The target was an integrase catalytic domain-containing protein from Enterobacterales: MCGRRFRTFNVVDDFNREALAIEIDLGLPAARVIRVLERIIDQRGYPIKLRMDNGPEFISTALADWAEKHDIHLEFIQPGTPTQNAYVERFNRTYREEILNRYVFKTLNHVRQLTHDWIHQYNKERPHDSLDDMTPWEYSEKYRVSETLV

The starting design was a 94-residue minibinder: PTIDDLLAVMNEEERAILRLLIEKTNGKVVEAFLKYGHLIYKDERSEEEDEKVLEFIDVAAQYIDEDDEELKAAFSELHNRGIILLERLKKANQ

Computed backbone of the complex, before any changes:
């Protein structure tokens, strides 16, 4: 069984609180992270800045070169420092509690299917106080441009 | 492909990384990379293929000392550069 043997890469839109991606694999090399980001950019445009922790998959020359090529500023959050975006931490905790800690997974595909359904429900059916009790989808329908955070 | 085949397609920086990994893991991590590398970077894997990638992860967990920051960094570089290295190997063996 996969259990806790997989990694996640979560991307959340700071503007409308939308979950843009939860990429799940046994490993997340820089090439995989870049592909996820490029897919999001194709749909939403280039961010000016990405905030990320100091995880090994995010500390690489490949990702840094990619970000520089696209004029994206990488901001690394130092260990032990309070995150500058408490929402991303709450998002990650909510996903962990509702999916990762709630189920015993036998396959990676099972995690991906539950996560896919969860993202849809989160974006379209979960109101947020910070969005005037709208879901991320409803808030996005009213507004447009956002900055992406990890 | 062999470790020598892999070294032949690497630059000096990459070779230094690989030699550190070989020395500190008795070649086990690099051997596992060569055995399972074609599966690590696949977008869609069967459950059987996932089990083989987990075997690679188990080898890394067994031989990469969590307290050895240099070794962890070397492994991370191998993992991040691996898709390019495997492409070079494929071209070199044609």
């Amino acid at each position: 069984m996969c259990g806790r043997r997989f990694r996640t890469f979560n991307v959340v839109d700071d503007f409308n609180r939308e979950a843009l991606a939860i990429e799940i694999d046994l490993g997340l090399p820089a090439a995989r992270v870049i592909r996820v980001l490029e897919r999001i950019i194709d749909q939403r445009g280039y961010p000016i800045k990405l905030r990320m922790d100091n995880g090994p998959e995010f500390i690489s020359t490949a990702l840094a070169d990619w970000a520089e090529k696209h004029d994206i500023h990488l901001e690394f959050i130092q260990p032990g420092t309070p995150t500058q975006n408490a929402y991303v931490e709450r998002f990650n905790r909510t996903y962990r509690e509702e999916i990762l800690n709630r189920y015993v997974f036998k396959t990676l595909n099972h995690v991906r299917q539950l996560t896919h359904d969860w993202i849809h429900q989160y974006n379209k059916e979960r109101p947020h106080d910070s969005l005037d009790d709208m879901t991320p989808w409803e808030y996005s329908e009213k507004y447009r441009v956002s900055e992406t955070l990890v | 492909p062999t470790i020598d085949d892999l070294l032949a397609v690497m630059n000096e920086e990459e070779r230094a990384i690989l030699r550190l990994l070989i020395e500190k893991t008795n070649g086990k991590v690099v051997e596992a990379f060569l055995k399972y590398g074609h599966l690590i970077y696949k977008d869609e894997r069967s459950e059987e293929e996932d089990e083989k990638v987990l075997e690679f992860i188990d080898v890394a967990a067994q031989y990469i000392d969590e307290d050895d920051e240099e070794l962890k960094a070397a492994f991370s570089e191998l993992h991040n550069r691996g898709i390019i290295l495997l492409e070079r190997l494929k071209k070199a063996n044609q």

The site on the target centred on a loop from Asp25 to Pro29 and the following helix, which carries Ala30, Ala31, Arg32 and Arg35. Around these lay Arg5, Ser60, and Thr107 leading into a helix bearing Leu108, Asn109 and Arg112. Nothing here was measured; structures and outcomes alike were computed.

## Mutant 1: positions 45 and 58

The binder with p.Arg45Met/p.Asp58Glu was a weaker predicted hit than the starting design, which remained the incumbent. The swaps removed a positive charge from a loop and lengthened an acid on helix 4. Neither design could be placed reliably on the target, so contacts offered no explanation.

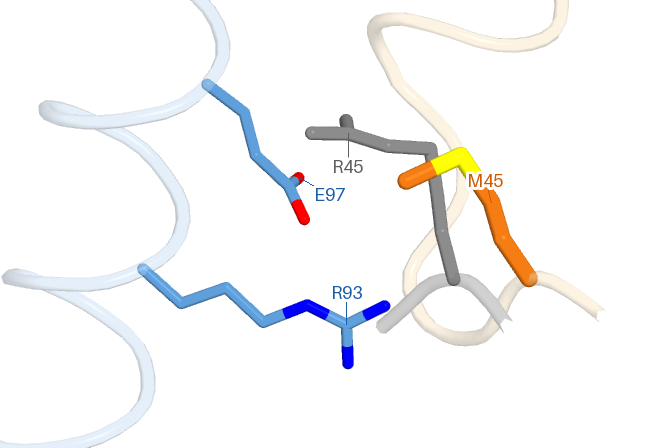
The p.Arg45Met swap, with the old binder laid onto the new pose, the old side chain gray, the new one orange, and target Arg93 and Glu97 blue. Each close-up shows one of several predicted models, with close polar atoms joined by dashes; a bond that most other predictions lack is treated as absent in the text.

## Mutant 2: position 45

Bearing p.Arg45Pro, the binder was predicted to stick worse than the incumbent. Proline removes the charge and restricts the loop backbone, but without a dependable pose the cause stayed open.

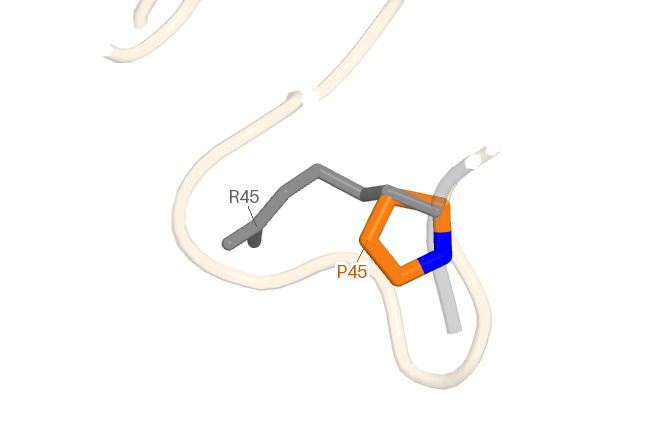
The p.Arg45Pro swap, with the old binder laid onto the new pose and no target residue near enough to draw.

## Mutant 3: positions 40 and 54

The computed binding call for p.Ile40Val/p.Leu54Lys was a loss. It shortened a hydrophobic side chain on helix 3 and replaced another with a charge on helix 4. Placement remained uncertain, and neither swap could be singled out.

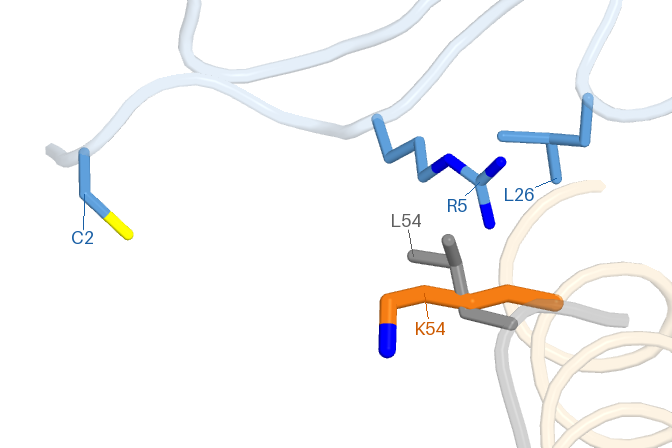
The p.Leu54Lys swap with target Cys2, Arg5 and Leu26.

## Mutant 4: position 47

The p.Glu47Asp variant's predicted affinity rose above the incumbent's, and the swap was carried forward. The binder now had a defined pose, with Asp47 on helix 4 resting against target Thr107 and hydrogen-bonding to target Asn109. Since the charge was unchanged, the shorter side chain probably positioned its carboxylate better.

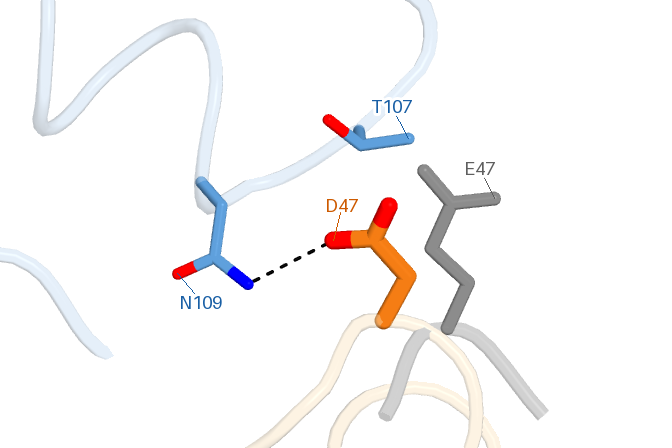
The p.Glu47Asp swap with target Thr107 and Asn109.

## Mutant 5: positions 50 and 76

With p.Asp50Glu/p.Ser76Leu, the binder was a far weaker predicted hit than the incumbent. Binder Asp50, on helix 4, had lain against target Leu108 and formed a salt bridge with target Arg112, despite the like charge of target Asp25 nearby. Binder Ser76, on helix 5, had only grazed target Pro56. The mutant had no reliable pose, and either the longer acid or the bulkier leucine could have been responsible.

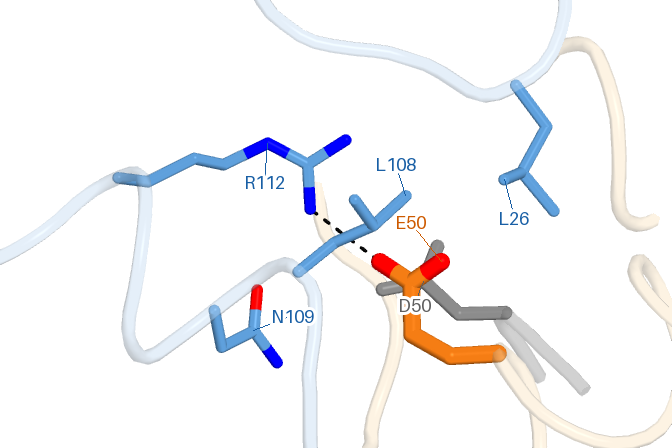
The p.Asp50Glu swap with target Leu26, Leu108, Asn109 and Arg112.

## Mutant 6: positions 43 and 83

The binder bearing p.Asp43Ala/p.Ile83Asp was predicted to stick better and became the incumbent. In the binder's loop, Ala43 gave up the aspartate's salt bridge to target Arg35 but still leaned on that residue, and it gained a backbone hydrogen bond to target Arg32. On helix 5, binder residue 83 touched target Ala31 both before and after. The smaller alanine may have let the loop settle, though neither swap was tested alone.

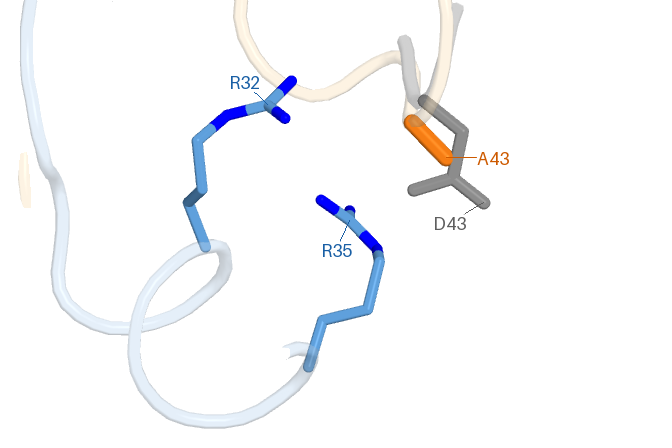
The p.Asp43Ala swap with target Arg32 and Arg35.

## Mutant 7: position 58

For p.Asp58Trp, the predicted result was a large loss of binding. Binder Asp58, on helix 4, had made a salt bridge with target Arg5, and with tryptophan the pose became uncertain. A bulky, neutral ring cannot supply that ion pair and may also have crowded the interface.

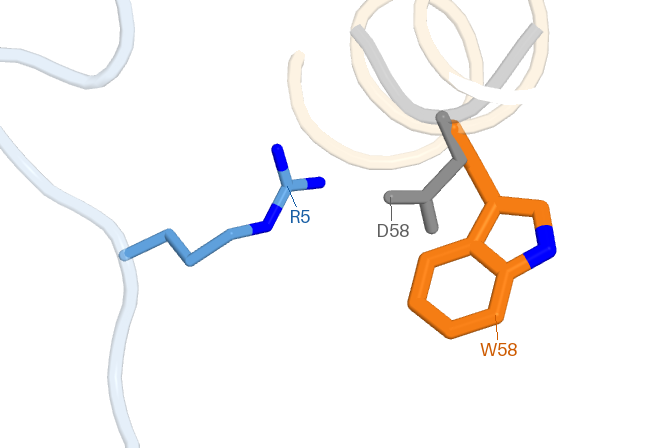
The p.Asp58Trp variant laid onto the earlier design's pose, with target Arg5.

## Mutant 8: position 50

The p.Asp50Met variant's modelled affinity sank far below the incumbent's, and no convincing pose remained. Methionine could in principle cover target Leu108 and would remove any repulsion from target Asp25. The loss therefore suggested that the salt bridge to target Arg112 mattered more.

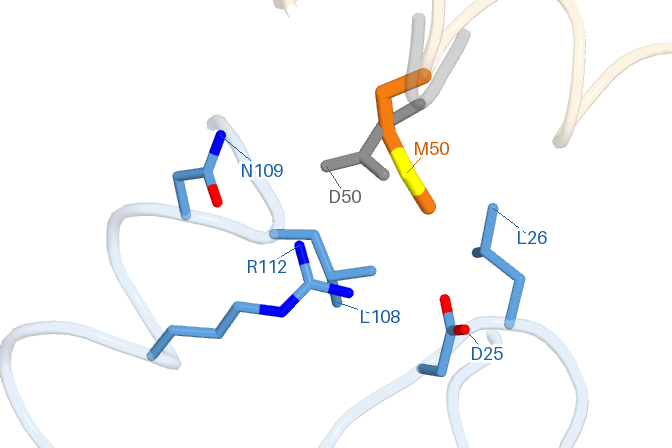
The p.Asp50Met variant laid onto the earlier design's pose, with target Asp25, Leu26, Leu108, Asn109 and Arg112.

## Mutant 9: positions 41 and 80

The binder with p.Tyr41Ser/p.Asn80Leu was computed to be a far weaker hit than the incumbent and could not be placed with confidence. Binder Tyr41, on helix 3, had sat against target Pro29 and made a backbone hydrogen bond to target Arg35. Binder Asn80, on helix 5, had touched target Ala30 and hydrogen-bonded to its backbone. Serine lacks the ring and leucine the side-chain amide, so either could have done the damage.

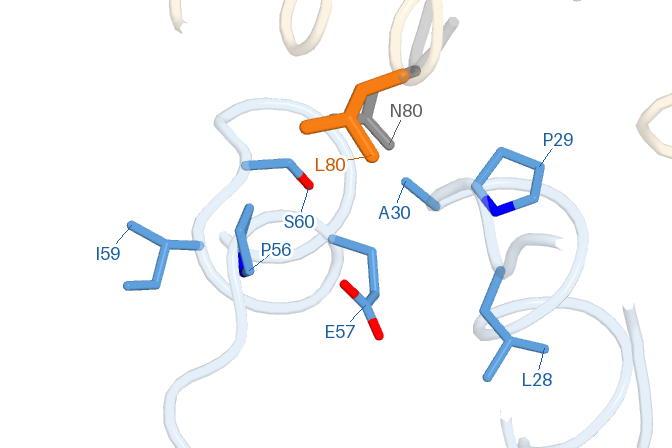
The p.Asn80Leu swap with target residues including Pro29, Ala30 and Ser60.

## Mutant 10: positions 50 and 80

Carrying p.Asp50Glu/p.Asn80Asp, the binder was expected to stick far worse than the incumbent. Both swaps were chemically modest, yet the pose was no longer dependable. Glutamate may have been too long to pair well with target Arg112, while aspartate lacks the amide donor that presumably bonded to the backbone of target Ala30. Their effects could not be separated.

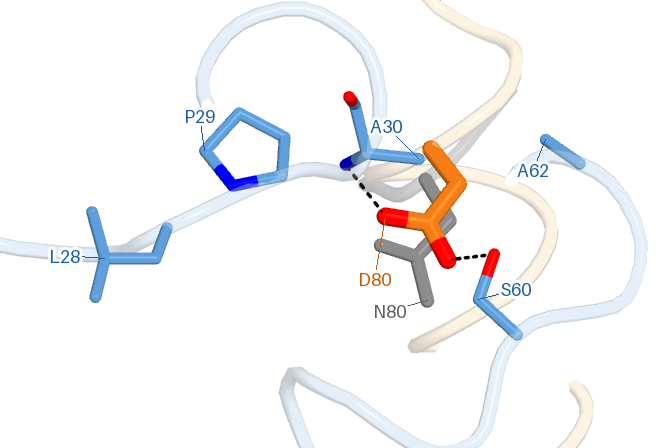
The p.Asn80Asp swap with target Leu28, Pro29, Ala30, Ser60 and Ala62.

## Mutant 11: position 61

The computed call for p.Ala61Asp was essentially no change, and the incumbent stayed. Binder Ala61, on helix 4, had made no lasting contact, whereas aspartate formed a salt bridge with target Arg5. That arginine already had a partner in binder Asp58, so perhaps another acid added little.

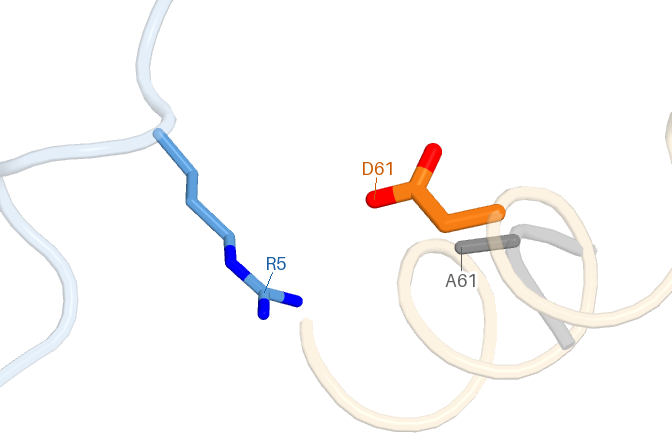
The p.Ala61Asp swap with target Arg5.

## Mutant 12: positions 50 and 57

The predicted affinity of p.Asp50Gly/p.Ile57Lys fell far below the incumbent's, leaving no trustworthy pose. Glycine removed the acid facing target Arg112 and may have loosened helix 4. On the same helix, lysine put a charge where binder Ile57 had met the hydrophobic target Leu26. Both were plausible causes.

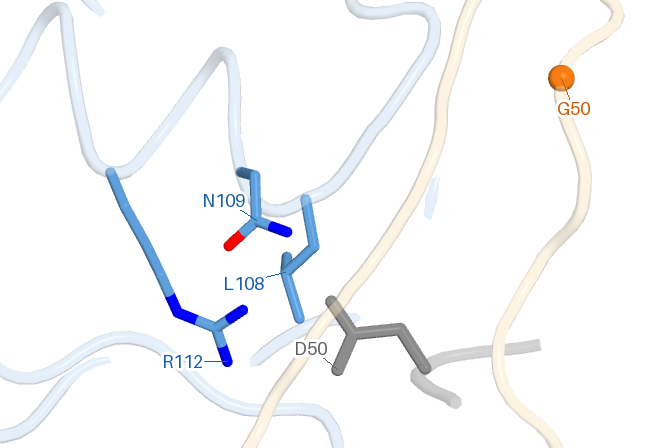
The p.Asp50Gly swap, with the variant laid onto the earlier design's pose beside target Leu108, Asn109 and Arg112.

## Mutant 13: positions 41 and 79

The p.Tyr41Leu/p.His79Tyr binder was a weaker predicted hit than the incumbent. Binder Leu41 kept the contacts with target Pro29 and Arg35 and also reached target Ala31. Binder Tyr79, on helix 5, lay against target Gly27 and Pro29 as histidine had. The losses were elsewhere: binder Ala43 let go of target Arg32 and Arg35, and binder Asp83 left target Ala31. One or both swaps had probably shifted how the binder sat.

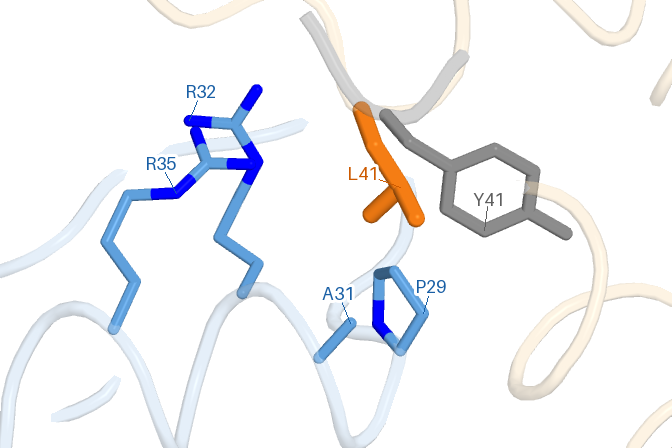
The p.Tyr41Leu swap with target Pro29, Ala31, Arg32 and Arg35.

## Mutant 14: position 57

The binder bearing p.Ile57Tyr was predicted to stick better than the incumbent and replaced it. Isoleucine had contacted target Leu26; tyrosine kept that contact and extended to target Gly27. Glycine leaves the backbone exposed, which probably offered a good surface for a flat ring.

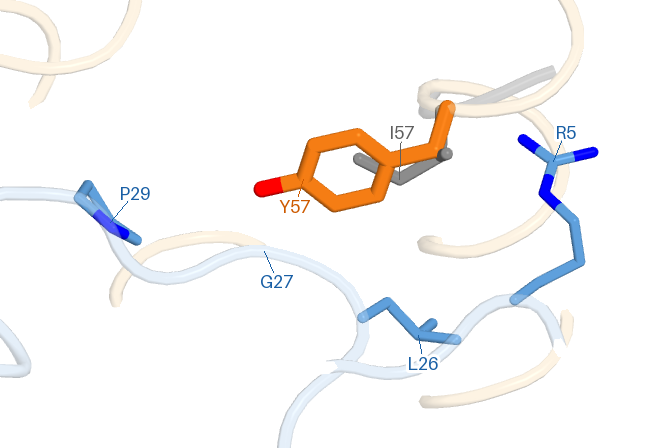
The p.Ile57Tyr swap with target Arg5, Leu26, Gly27 and Pro29.

## Mutant 15: position 50

The binding prediction for p.Asp50Gln was a large loss, with no reliable placement. Glutamine can hydrogen-bond, but it is neutral and longer than aspartate. Polarity alone apparently could not replace the short acid paired with target Arg112.

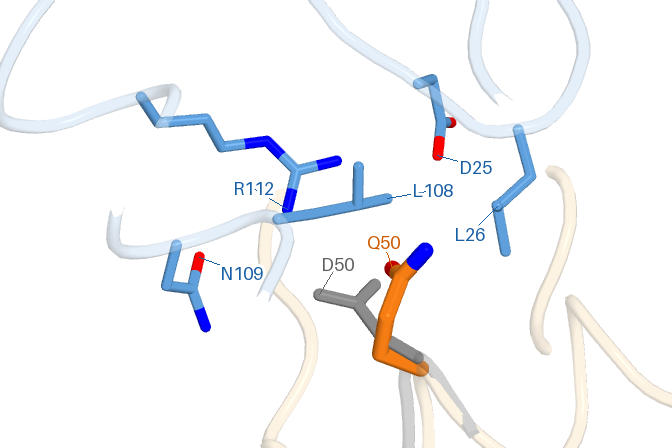
The p.Asp50Gln variant laid onto the earlier design's pose, with target Asp25, Leu26, Leu108, Asn109 and Arg112.

## The best design and what the target favored

Mutant 14 was the best overall, carrying p.Asp43Ala/p.Glu47Asp/p.Ile57Tyr/p.Ile83Asp. It was predicted to bind far better than the start, with a confidently modelled interface.

Its sequence was: PTIDDLLAVMNEEERAILRLLIEKTNGKVVEAFLKYGHLIYKAERSDEEDEKVLEFYDVAAQYIDEDDEELKAAFSELHNRGDILLERLKKANQ

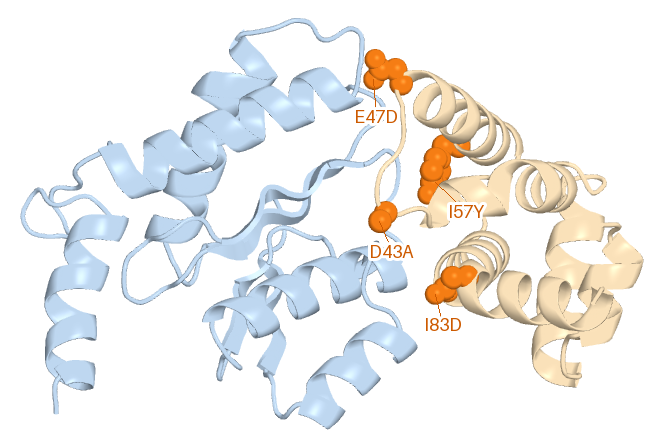
The final complex, with the target pale blue, the binder pale orange and the side chains that differ from the start as orange spheres.

On binder helix 4, the predictions favored short acids: Asp47 at target Thr107 and Asn109, Asp50 at target Arg112, and Asp58 at target Arg5. Between them, binder Val53, Leu54 and Tyr57 covered target Leu26, with the aromatic ring preferred over isoleucine at 57.

The binder's loop held target Arg32 through the backbone of Lys42 and Ala43. Binder Arg45 paired with target Asp25 despite lying near target Arg32 and Arg112, which may explain why mutants replacing it fared worse. The predictions also favored keeping the rings of binder Tyr41 and His79 against target Pro29, and the amide of binder Asn80 at target Ala30, although these were only changed in paired swaps.

Above all, the predictions argued against replacing binder Asp50, since every mutant that did so fared far worse, and against exchanging binder Asp58 for a bulky neutral residue. Another acid near target Arg5 brought no clear benefit. They favored well-placed aspartates on either side of a hydrophobic and aromatic patch fitted to the target's Leu26 loop.